Nanobody design against a Marinifilaceae 2-deoxyglucose-6-phosphatase

The target was 2-deoxyglucose-6-phosphatase from Marinifilaceae, possibly a single domain of the protein, and the binder was a nanobody. All structures and binding effects here were computed and would need to be confirmed by experiment.

Target sequence: MIKAVIFDMDGLLINSEPFWQESEAKVFNSLGLDVNKKMFEQFMGKRIDEVVEGMYKMTPWNHVSKEKVAEDIVENVIRLVLEQGECLAGVTKTLKDLKKASFKIGLASSSRMKIISAVLDKLQLREYFEVIHSAEFEKYGKPHPQVFISTADMLGIHPSECVVFEDSLNGVISALAAGMKCIAVPEKNAFNRNKFIISNKVLDSLNDFEIVQFTNL

Starting nanobody: EVQLVESGGGLVQPGGSLRLSCAASGVTSSNYLMGWFRQAPGKGREFVATHISINGRDRTNYADSVKGRFTISRDNAGNSVYLQMNSLRAEDTAVYYCLFIEIYFGPGSYLYEYWGQGTQVTVSS

Predicted structure:
């Protein structure tokens, strides 16, 4: 029986993936690095420090630390969240329905806590989440399961009684590795969409979610 | 490095059976997704069946068009996956591709994706 629901953030609650791509492109281009669409797809769901480390290993730069590069990207993302951030369709209804039905609700994100705070404050969603957790405090990011395991521990719910909402393949694998059920909500036209069949259910949008769907996971 | 060797394709009459094999060599992870996709002429690559194994938990998935007719299985001793195809129909005619995704949870957690070269299945009287 499902007792807890754990949400990813970027690309699930908020329209933020374009903000990440714009911010990454801006900062990496300023270092003389070309970032193409395929690289952005590989970055999806990863922590920014892992993205910056990967780029540095491919094409080292000088005169600025990897930490400063990551910080500049994060600052740009926060600015774009504050200027342009919007809830994705079905988010508020889903959260309200789950809260009314007394599910415990957690958030587990690869984003740094300061981005998470900016998003939740901008969208006025903080009140829905009993636990808010960032993978920045874990040894490894997604697809490693630890961010979800830690979130379930903080909620006091066994992983087998948790369902995760995710939009990325790395996140789906992370949830499954944590021993949880996963409902995937990938971008409708994602190139890798057919791989999301490994999740327990695939939705086009949270508008299509209903709590009765938990009985068939 | 992982290498995939597919076999078992061929020509078969409607209602017949074939068994596809995909042998993966060089696999070092105990966490993986293996599966079969197919591509008919002029169409995109379509999901058929998958087997995922994560931390000792296994799950299989089938496309609706093949449920009850196709069975994915794995060799207990090795890194081979099989697709048993029964009650074959003309619409099953396609090139069948083996997919293997190696999953690592250590430093720099990564997914490594490998595809086979494909094996032709033709269902025709």
């Amino acid at each position: 029986m499902i007792k807890a629901v754990i949400f990813d953030m970027d690309g699930l609650l908020i329209n933020s993936e374009p903000f990440w791509q714009e911010s990454e492109a801006k900062v990496f281009n300023s270092l003389g690095l070309d970032v193409n669409k395929k690289m952005f797809e590989q970055f999806m769901g990863k922590r920014i420090d892992e993205v910056v480390e990967g780029m540095y290993k491919m094409t080292p730069w000088n005169h600025v630390s990897k930490e400063k590069v990551a910080e500049d990207i994060v600052e740009n993302v926060i600015r774009l969240v504050l200027e342009q951030g919007e809830c994705l369709a079905g988010v508020t209804k889903t959260l309200k329905d789950l809260k009314k039905a007394s599910f415990k609700i957690g958030l587990a994100s690869s984003s740094r806590m300061k981005i998470i705070s900016a998003v939740l404050d901008k969208l006025q969603l903080r009140e829905y989440f009993e636990v808010i957790h960032s993978a920045e405090f874990e040894k490894y990011g997604k697809p490693h399961p630890q961010v979800f395991i830690s979130t379930a521990d903080m909620l006091g719910i066994h992983p087998s009684e948790c369902v995760v909402f995710e939009d990325s393949l790395n996140g789906v694998i992370s949830a499954l590795a944590a021993g949880m059920k996963c409902i995937a909500v990938p971008e409708k036209n994602a190139f890798n969409r057919n791989k999301f069949i490994i999740s327990n259910k695939v939705l086009d949008s949270l508008n299509d979610f209903e709590i009765v769907q938990f009985t068939n996971l | 490095e992982v290498q995939l060797v597919e076999s078992g394709g061929g020509l078969v009459q409607p209602g017949g059976s074939l068994r596809l094999s995909c042998a993966a060599s060089g696999v070092t992870s105990s966490n993986y997704l293996m599966g079969w996709f197919r591509q008919a002429p002029g169409k995109g690559r379509e999901f058929v069946a998958t087997h995922i194994s994560i931390n000792g938990r296994d799950r299989t998935n089938y496309a609706d068009s093949v449920k009850g007719r196709f069975t994915i299985s794995r060799d207990n001793a090795g890194n081979s996956v099989y697709l048993q195809m029964n009650s074959l129909r003309a619409e099953d005619t396609a090139v069948y591709y083996c997919l293997f995704i190696e999953i690592y949870f250590g430093p720099g957690s990564y997914l490594y994706e490998y595809w086979g070269q494909g094996t032709q299945v033709t269902v025709s009287s």

Residues are numbered sequentially along each chain, not by an antibody scheme. The site comprised a target loop (Y140, P143, H144) and two helical patches (L169, I173, A177 and N194, K195, I197, I198). In the starting model, the binder's CDR3 lay across the loop and the first patch, where CDR2 also touched. CDR1 and the framework met the second patch, as did a salt bridge from binder E113 to target K195.

Each variant was compared with its parent, the best design up to that point. All changes were made in the binder.

1. G108I added a branched side chain at a CDR3 glycine that had no steady contact with the target. The change was predicted to impair binding, and the starting design remained the parent. I108 did reach target G54 and K57, so the new contacts did not explain the loss. The loop may have needed the backbone freedom of glycine.

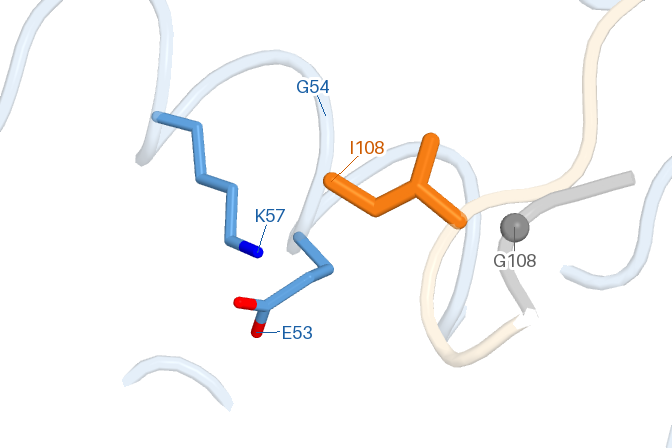
G108I beside target E53, G54 and K57, with the old side chain in gray, the new one in orange and target residues in blue. These views use one predicted model apiece and draw its polar contacts as dashes; the text goes by what most predictions agree on, which may be fewer bonds.

2. I54W/I101W/I103Y/G106V enlarged one CDR2 residue and three in CDR3. I54 had rested on target A177 and I103 on I173, while I101 and G106 had only grazed K195 and Y140, respectively. Binding was predicted to be severely impaired, and the set was dropped. The variant could not be placed reliably on the target. Crowding was a plausible cause, though no single change could be blamed.

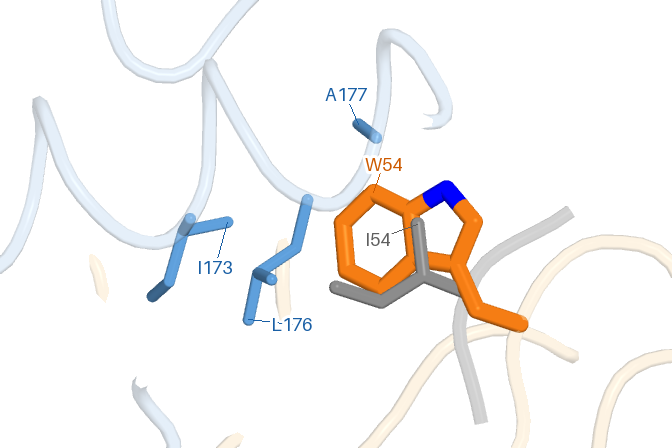
I54W near target I173, L176 and A177, with the variant laid onto the parent's pose.

3. I52L/Y104I/S109N/L111I altered one CDR2 position and three in CDR3. I52 had lightly touched target L176 and I198, Y104 had brushed P143, S109 had brushed K46, and L111 had sat against L169 and I173. Together the changes were predicted to improve binding greatly, and this variant became the parent. N109 hydrogen-bonded to target E50 and to the backbone of G141 and H144, lay against Y140, and bonded to K46 through its own backbone. I111 added P143 to its contacts, while L52 and I104 stayed marginal. An amide can both donate and accept hydrogen bonds, which probably suited this polar loop, but the gain belonged to the set as a whole.

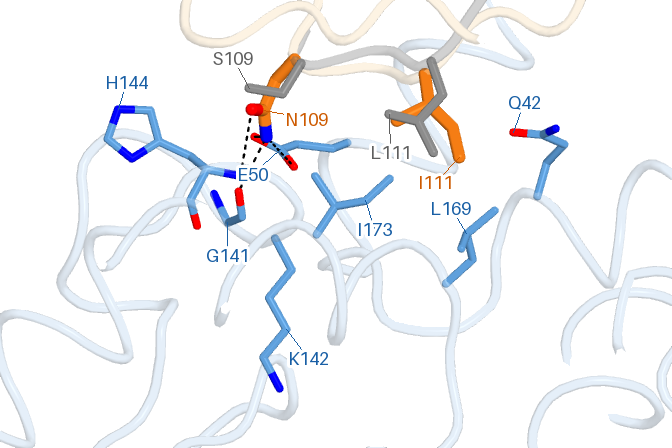
S109N and L111I with target Q42, E50, G141, K142, H144, L169 and I173.

4. S53R/G108I/N109T/Y110D combined a CDR2 change with three consecutive ones in CDR3. S53 had made no steady contact, G108 had skimmed target K46, N109 had held its polar network, and Y110 had hydrogen-bonded to Q42 while lying against Q42 and K46. The set was predicted to impair binding heavily and was discarded. No dependable model of the complex emerged. Threonine may have been too short to replace N109, but the effects could not be separated.

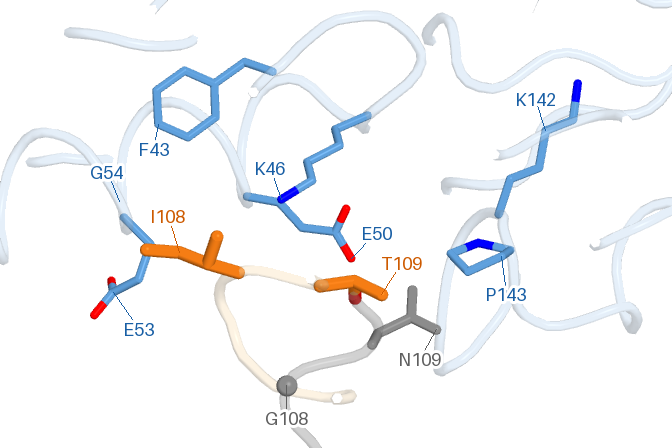
N109T and G108I with target F43, K46, E50, E53, G54, K142 and P143.

5. P107G replaced a CDR3 proline that made only glancing contact with target Y140. The prediction was a large impairment of binding, so the proline stayed. G107 grazed target K57, and binder G108 gained a backbone hydrogen bond to K46. However, N109 lost its bond to the H144 backbone, I111 left L169, and binder R57 lost a bond to the A177 backbone. The rigid proline had probably helped position its neighbours.

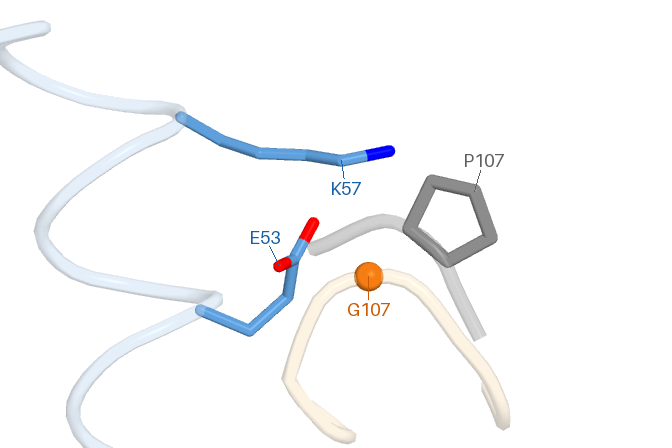
P107G near target E53 and K57, with the parent laid onto the variant's pose.

6. G108I was tried alone again, now in a parent where the glycine lightly touched target K46. This time it was predicted to impair binding strongly, and it was again set aside. I108 found no steady partner. Adjacent N109 gained contact with target P143 but lost E50, Y140 and the H144 backbone, while binder E113 gained packing against K195. As in variant 1, a β-branched residue may have distorted a turn that glycine could accommodate.

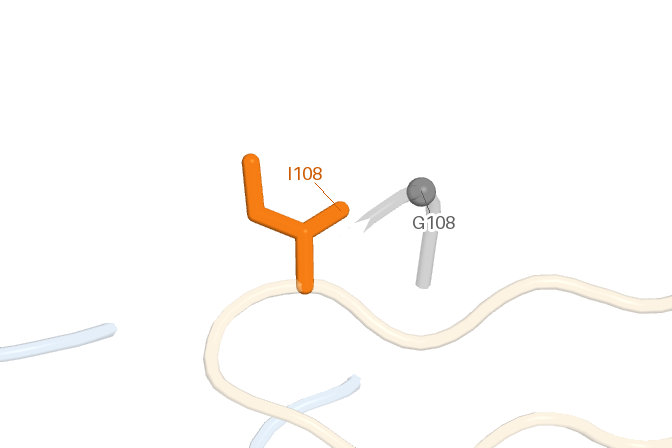
G108I with the parent laid onto the variant's pose and no target residue close enough to be drawn.

7. I54V removed one carbon from the CDR2 residue that rested on target L176 and A177. It was predicted to impair binding markedly, and isoleucine was kept. V54 retained only A177, and binder L52 took up contact with L176. Farther away, R59 lost its hydrogen bond to the target I198 backbone, F105 left I173, and N109 traded Y140 for P143. Valine seemed too short to seat CDR2 in the same way.

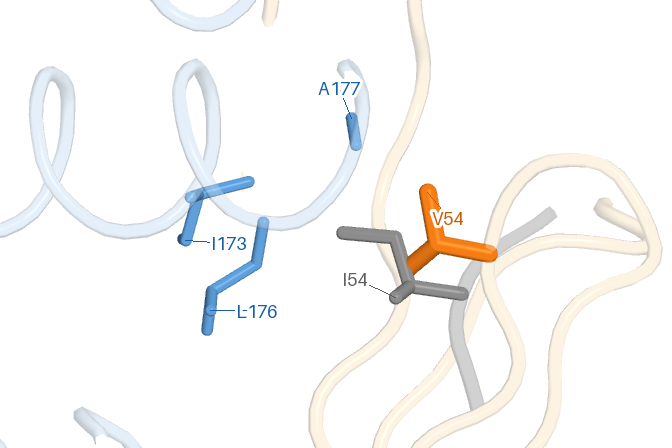
I54V beside target I173, L176 and A177.

8. L52G/I54D/P107E/N109I changed both CDR2 and CDR3. L52 had been in light contact with target L176 and I198, I54 had covered L176 and A177, P107 had skimmed Y140, and N109 had bonded to E50 and the target loop. A steep impairment of binding was predicted, leaving the parent in place. The binder's position was too uncertain for contacts to be read. Putting a charge on a nonpolar patch and a hydrocarbon among polar partners could each have contributed.

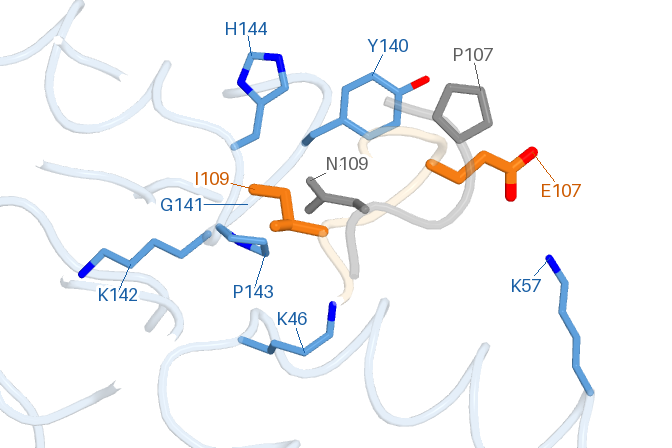
N109I and P107E near target K46, K57 and Y140 through H144, with the variant laid onto the parent's pose.

9. L33R/I54V/L99H/F105L spanned all three CDRs. L33 had leaned on target I198, I54 on L176 and A177, and L99 faintly on K195. The F105 ring had bridged P143, H144, P145, I173 and A177. This combination was predicted to impair binding substantially and was not retained. It gave no trustworthy binding arrangement. I54V had already been unfavorable alone, so the cost of the other changes remained unknown.

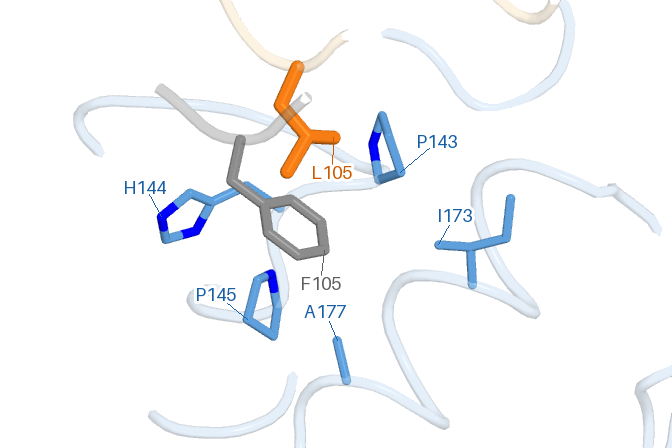
F105L with target P143, H144, P145, I173 and A177.

10. R59N shortened and neutralized a CDR2 residue that hydrogen-bonded to the backbone of target I198. Binding was predicted to be sharply impaired, so arginine was retained. N59 merely brushed L176, and the binder shifted. F37 left target N194, I54 left L176, and N55 lost its bond to the A177 backbone, although L52 and E113 gained packing against L176 and K195. Asparagine probably lacked the reach to tether this part of CDR2.

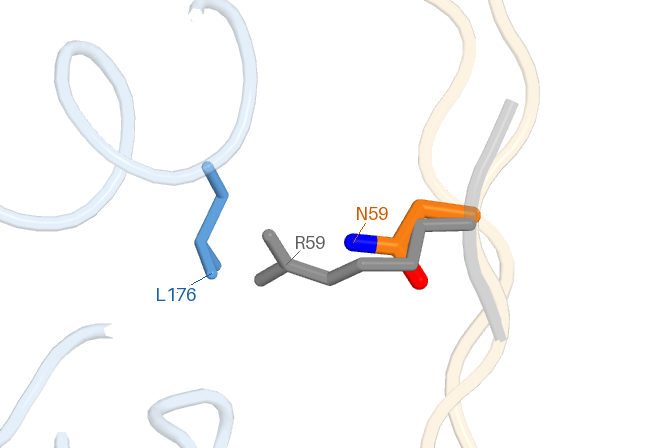
R59N near target L176, with the parent laid onto the variant's pose.

11. I54Y put an aromatic ring and a hydroxyl where isoleucine had met target L176 and A177. The change was predicted to impair binding severely and was dropped. The complex could not be modelled with confidence. Taken with the valine result, this suggested a close fit with little tolerance for either smaller or larger side chains.

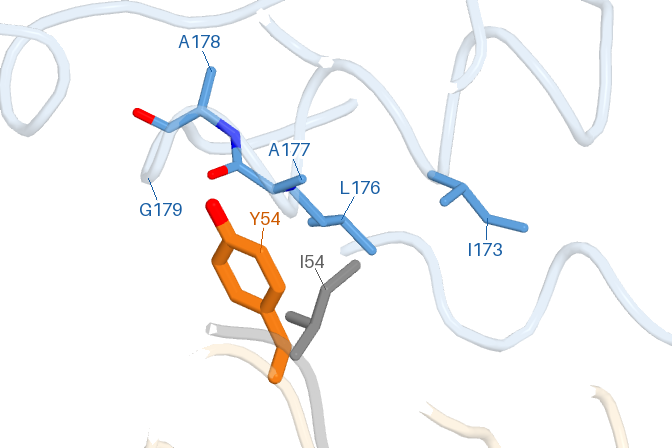
I54Y near target I173 and L176 through G179, with the variant laid onto the parent's pose.

12. N109H exchanged one polar CDR3 side chain for another, at the residue that contacted target K46, E50, Y140, G141 and H144. The predicted effect was a major impairment of binding, and asparagine stayed. H109 kept the bonds to K46 and the G141 backbone and nestled against Y140, P143 and H144. It no longer hydrogen-bonded to E50 or the H144 backbone. Binder I111 also left P143, while E113 gained packing against K195. The ring apparently could not reproduce the amide's geometry.

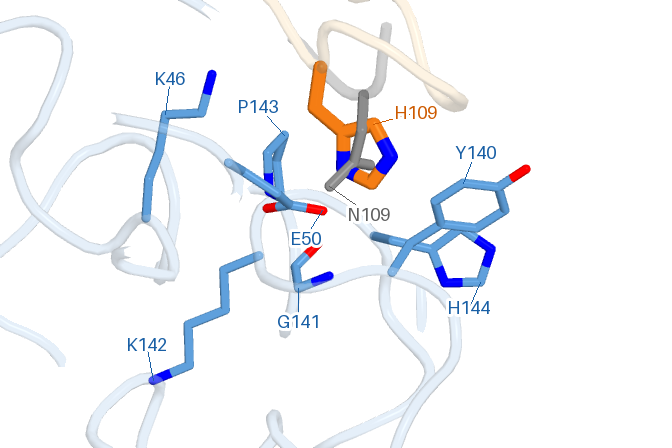
N109H with target K46, E50 and Y140 through H144.

13. I54F placed a purely nonpolar ring at the CDR2 contact with target L176 and A177. It was predicted to impair binding by a wide margin, and the parent was unchanged. F54 lay against H144, P145 and A177 in a shifted pose. Binder F37 moved from N194 to I197 and I198, L33 left I198, and L52 reached A177 as N55 lost its bond there. Since phenylalanine has no hydroxyl, size and shape were the likelier problem with aromatic residues here.

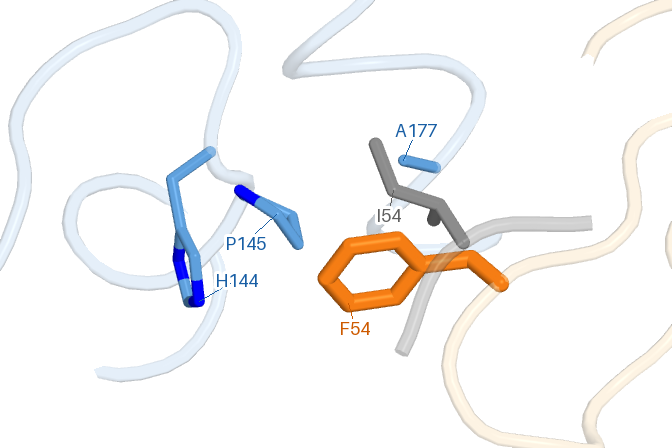
I54F with target H144, P145 and A177, with the parent laid onto the variant's pose.

14. N109F substituted a hydrophobic ring for the CDR3 amide that linked target E50 to the G141 and H144 backbone. Binding was predicted to be greatly impaired, and the change was rejected. F109 settled elsewhere, among target Q42, F43, V51, G54, M55 and M58. The binder shifted, gaining contacts with K46 and E53 but losing those from F37 to N194, I54 to L176 and N55 to A177. The new hydrophobic packing evidently did not make up for the lost polar anchor.

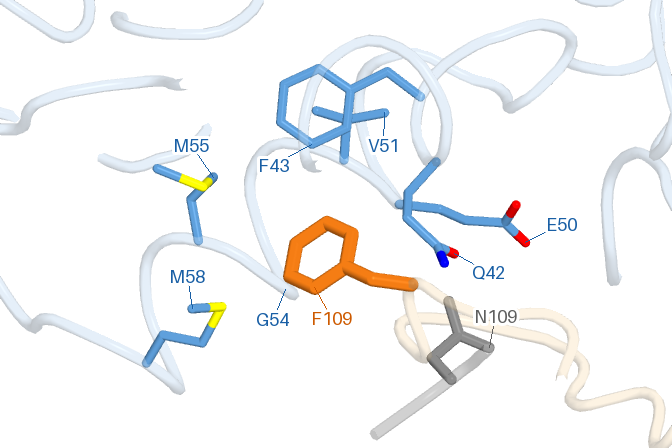
N109F with target Q42, F43, E50, V51, G54, M55 and M58, with the parent laid onto the variant's pose.

15. Y110D introduced a negative charge in CDR3, where tyrosine had hydrogen-bonded to target Q42 and lain against Q42 and K46. This change was predicted to improve binding, and it was carried into the new parent. D110 gave up Q42 but stayed against K46 and formed a salt bridge with it. The charge pairing probably outweighed the losses, which included the bonds from N109 to K46 and the H144 backbone. The same change had been part of variant 4, where its companions likely masked any benefit.

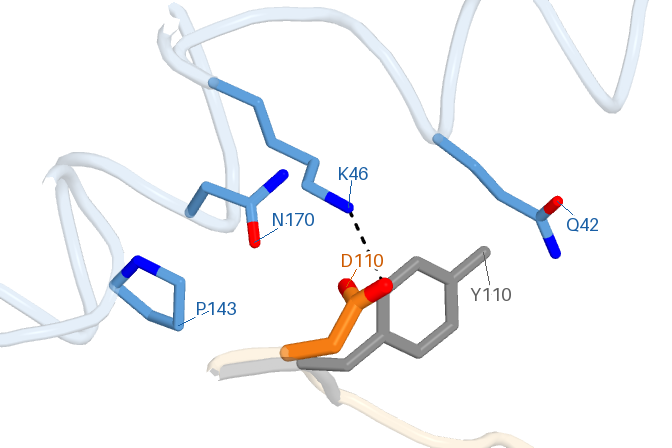
Y110D with target Q42, K46, P143 and N170.

16. I54K brought a long, positively charged side chain to the CDR2 position that now touched target I173, L176 and A177. It was predicted to impair binding drastically and was not kept. No reliable placement of the binder was found. These nonpolar target side chains offered no partner for a charge, which may explain the result.

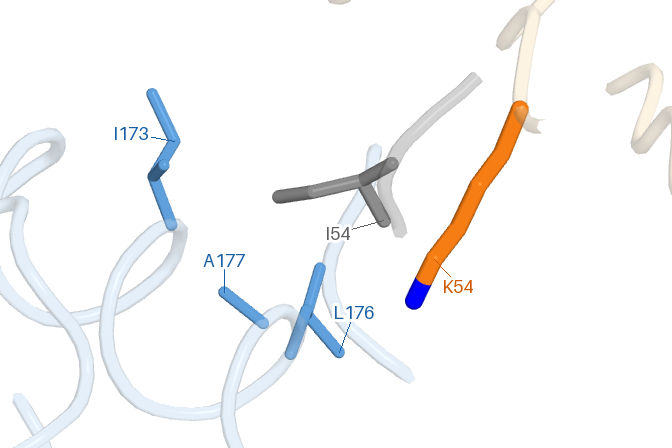
I54K near target I173, L176 and A177, with the variant laid onto the parent's pose.

17. T50W/L52T/F105G/D110Y changed two residues each in CDR2 and CDR3. T50 had grazed target I197, and L52 had grazed L176 and I198. F105 had spanned P143, H144, P145, I173 and A177, and D110 had paired with K46. The set was predicted to impair binding, so the parent stood. In a different pose, W50 met L176, and T52 touched A177 and hydrogen-bonded to its backbone, while neither G105 nor Y110 held a steady contact. The CDR2 gains probably did not offset the missing ring and salt bridge, though the changes were not tested apart.

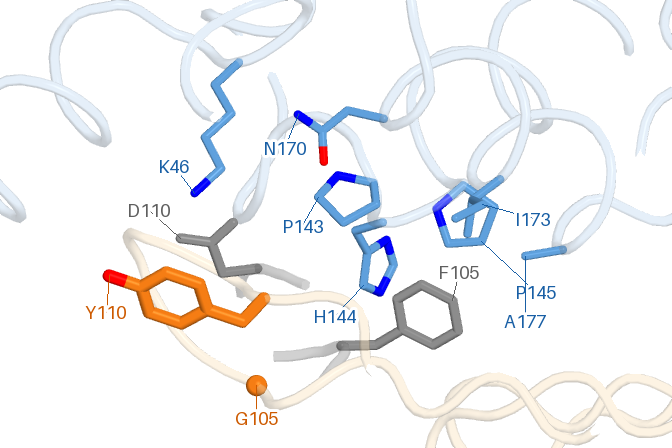
F105G and D110Y with target K46, P143, H144, P145, N170, I173 and A177.

The best design overall was variant 15, which carried I52L/Y104I/S109N/Y110D/L111I. It was predicted to improve binding greatly over the start, and its interface was modelled with confidence.

Final nanobody: EVQLVESGGGLVQPGGSLRLSCAASGVTSSNYLMGWFRQAPGKGREFVATHLSINGRDRTNYADSVKGRFTISRDNAGNSVYLQMNSLRAEDTAVYYCLFIEIIFGPGNDIYEYWGQGTQVTVSS

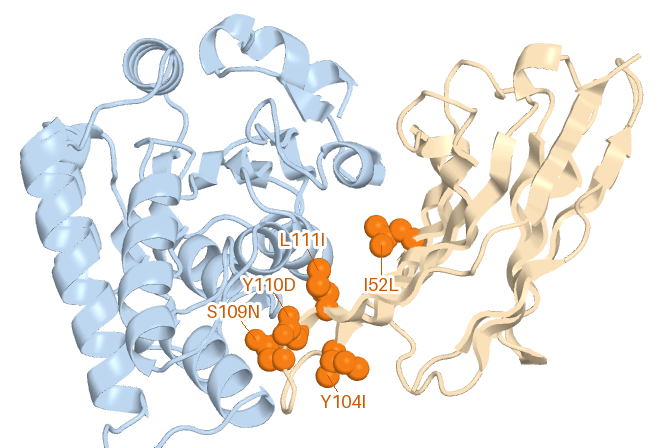
The whole final complex, with the target in pale blue, the binder in pale orange and side chains that differ from the start as orange spheres.

The predictions favored a binder with a closely fitted nonpolar centre and specific polar contacts around it. At the centre, binder I54 covered target I173, L176 and A177, and isoleucine was preferred to valine, phenylalanine, tyrosine and lysine. I103, F105 and I111 extended this packing across I173, L169 and the P143 to P145 loop. L33, F37, F47 and N61 lay against target N194, I197 and I198, and I101 against K195. Apart from I54, none of these was tested alone.

Among the polar contacts, the predictions favored asparagine at binder 109 for target E50 and the G141 backbone, aspartate at 110 for K46, and a long arginine at 59 for the I198 and S199 backbone. N55 bonded to the A177 backbone and E113 paired with K195, though neither was varied. P107 and G108 were worth keeping despite little direct contact, probably for loop shape. The changes to avoid were added bulk, charge or shortening at 54, a ring at 109, a shorter side chain at 59, and replacement of that proline or glycine.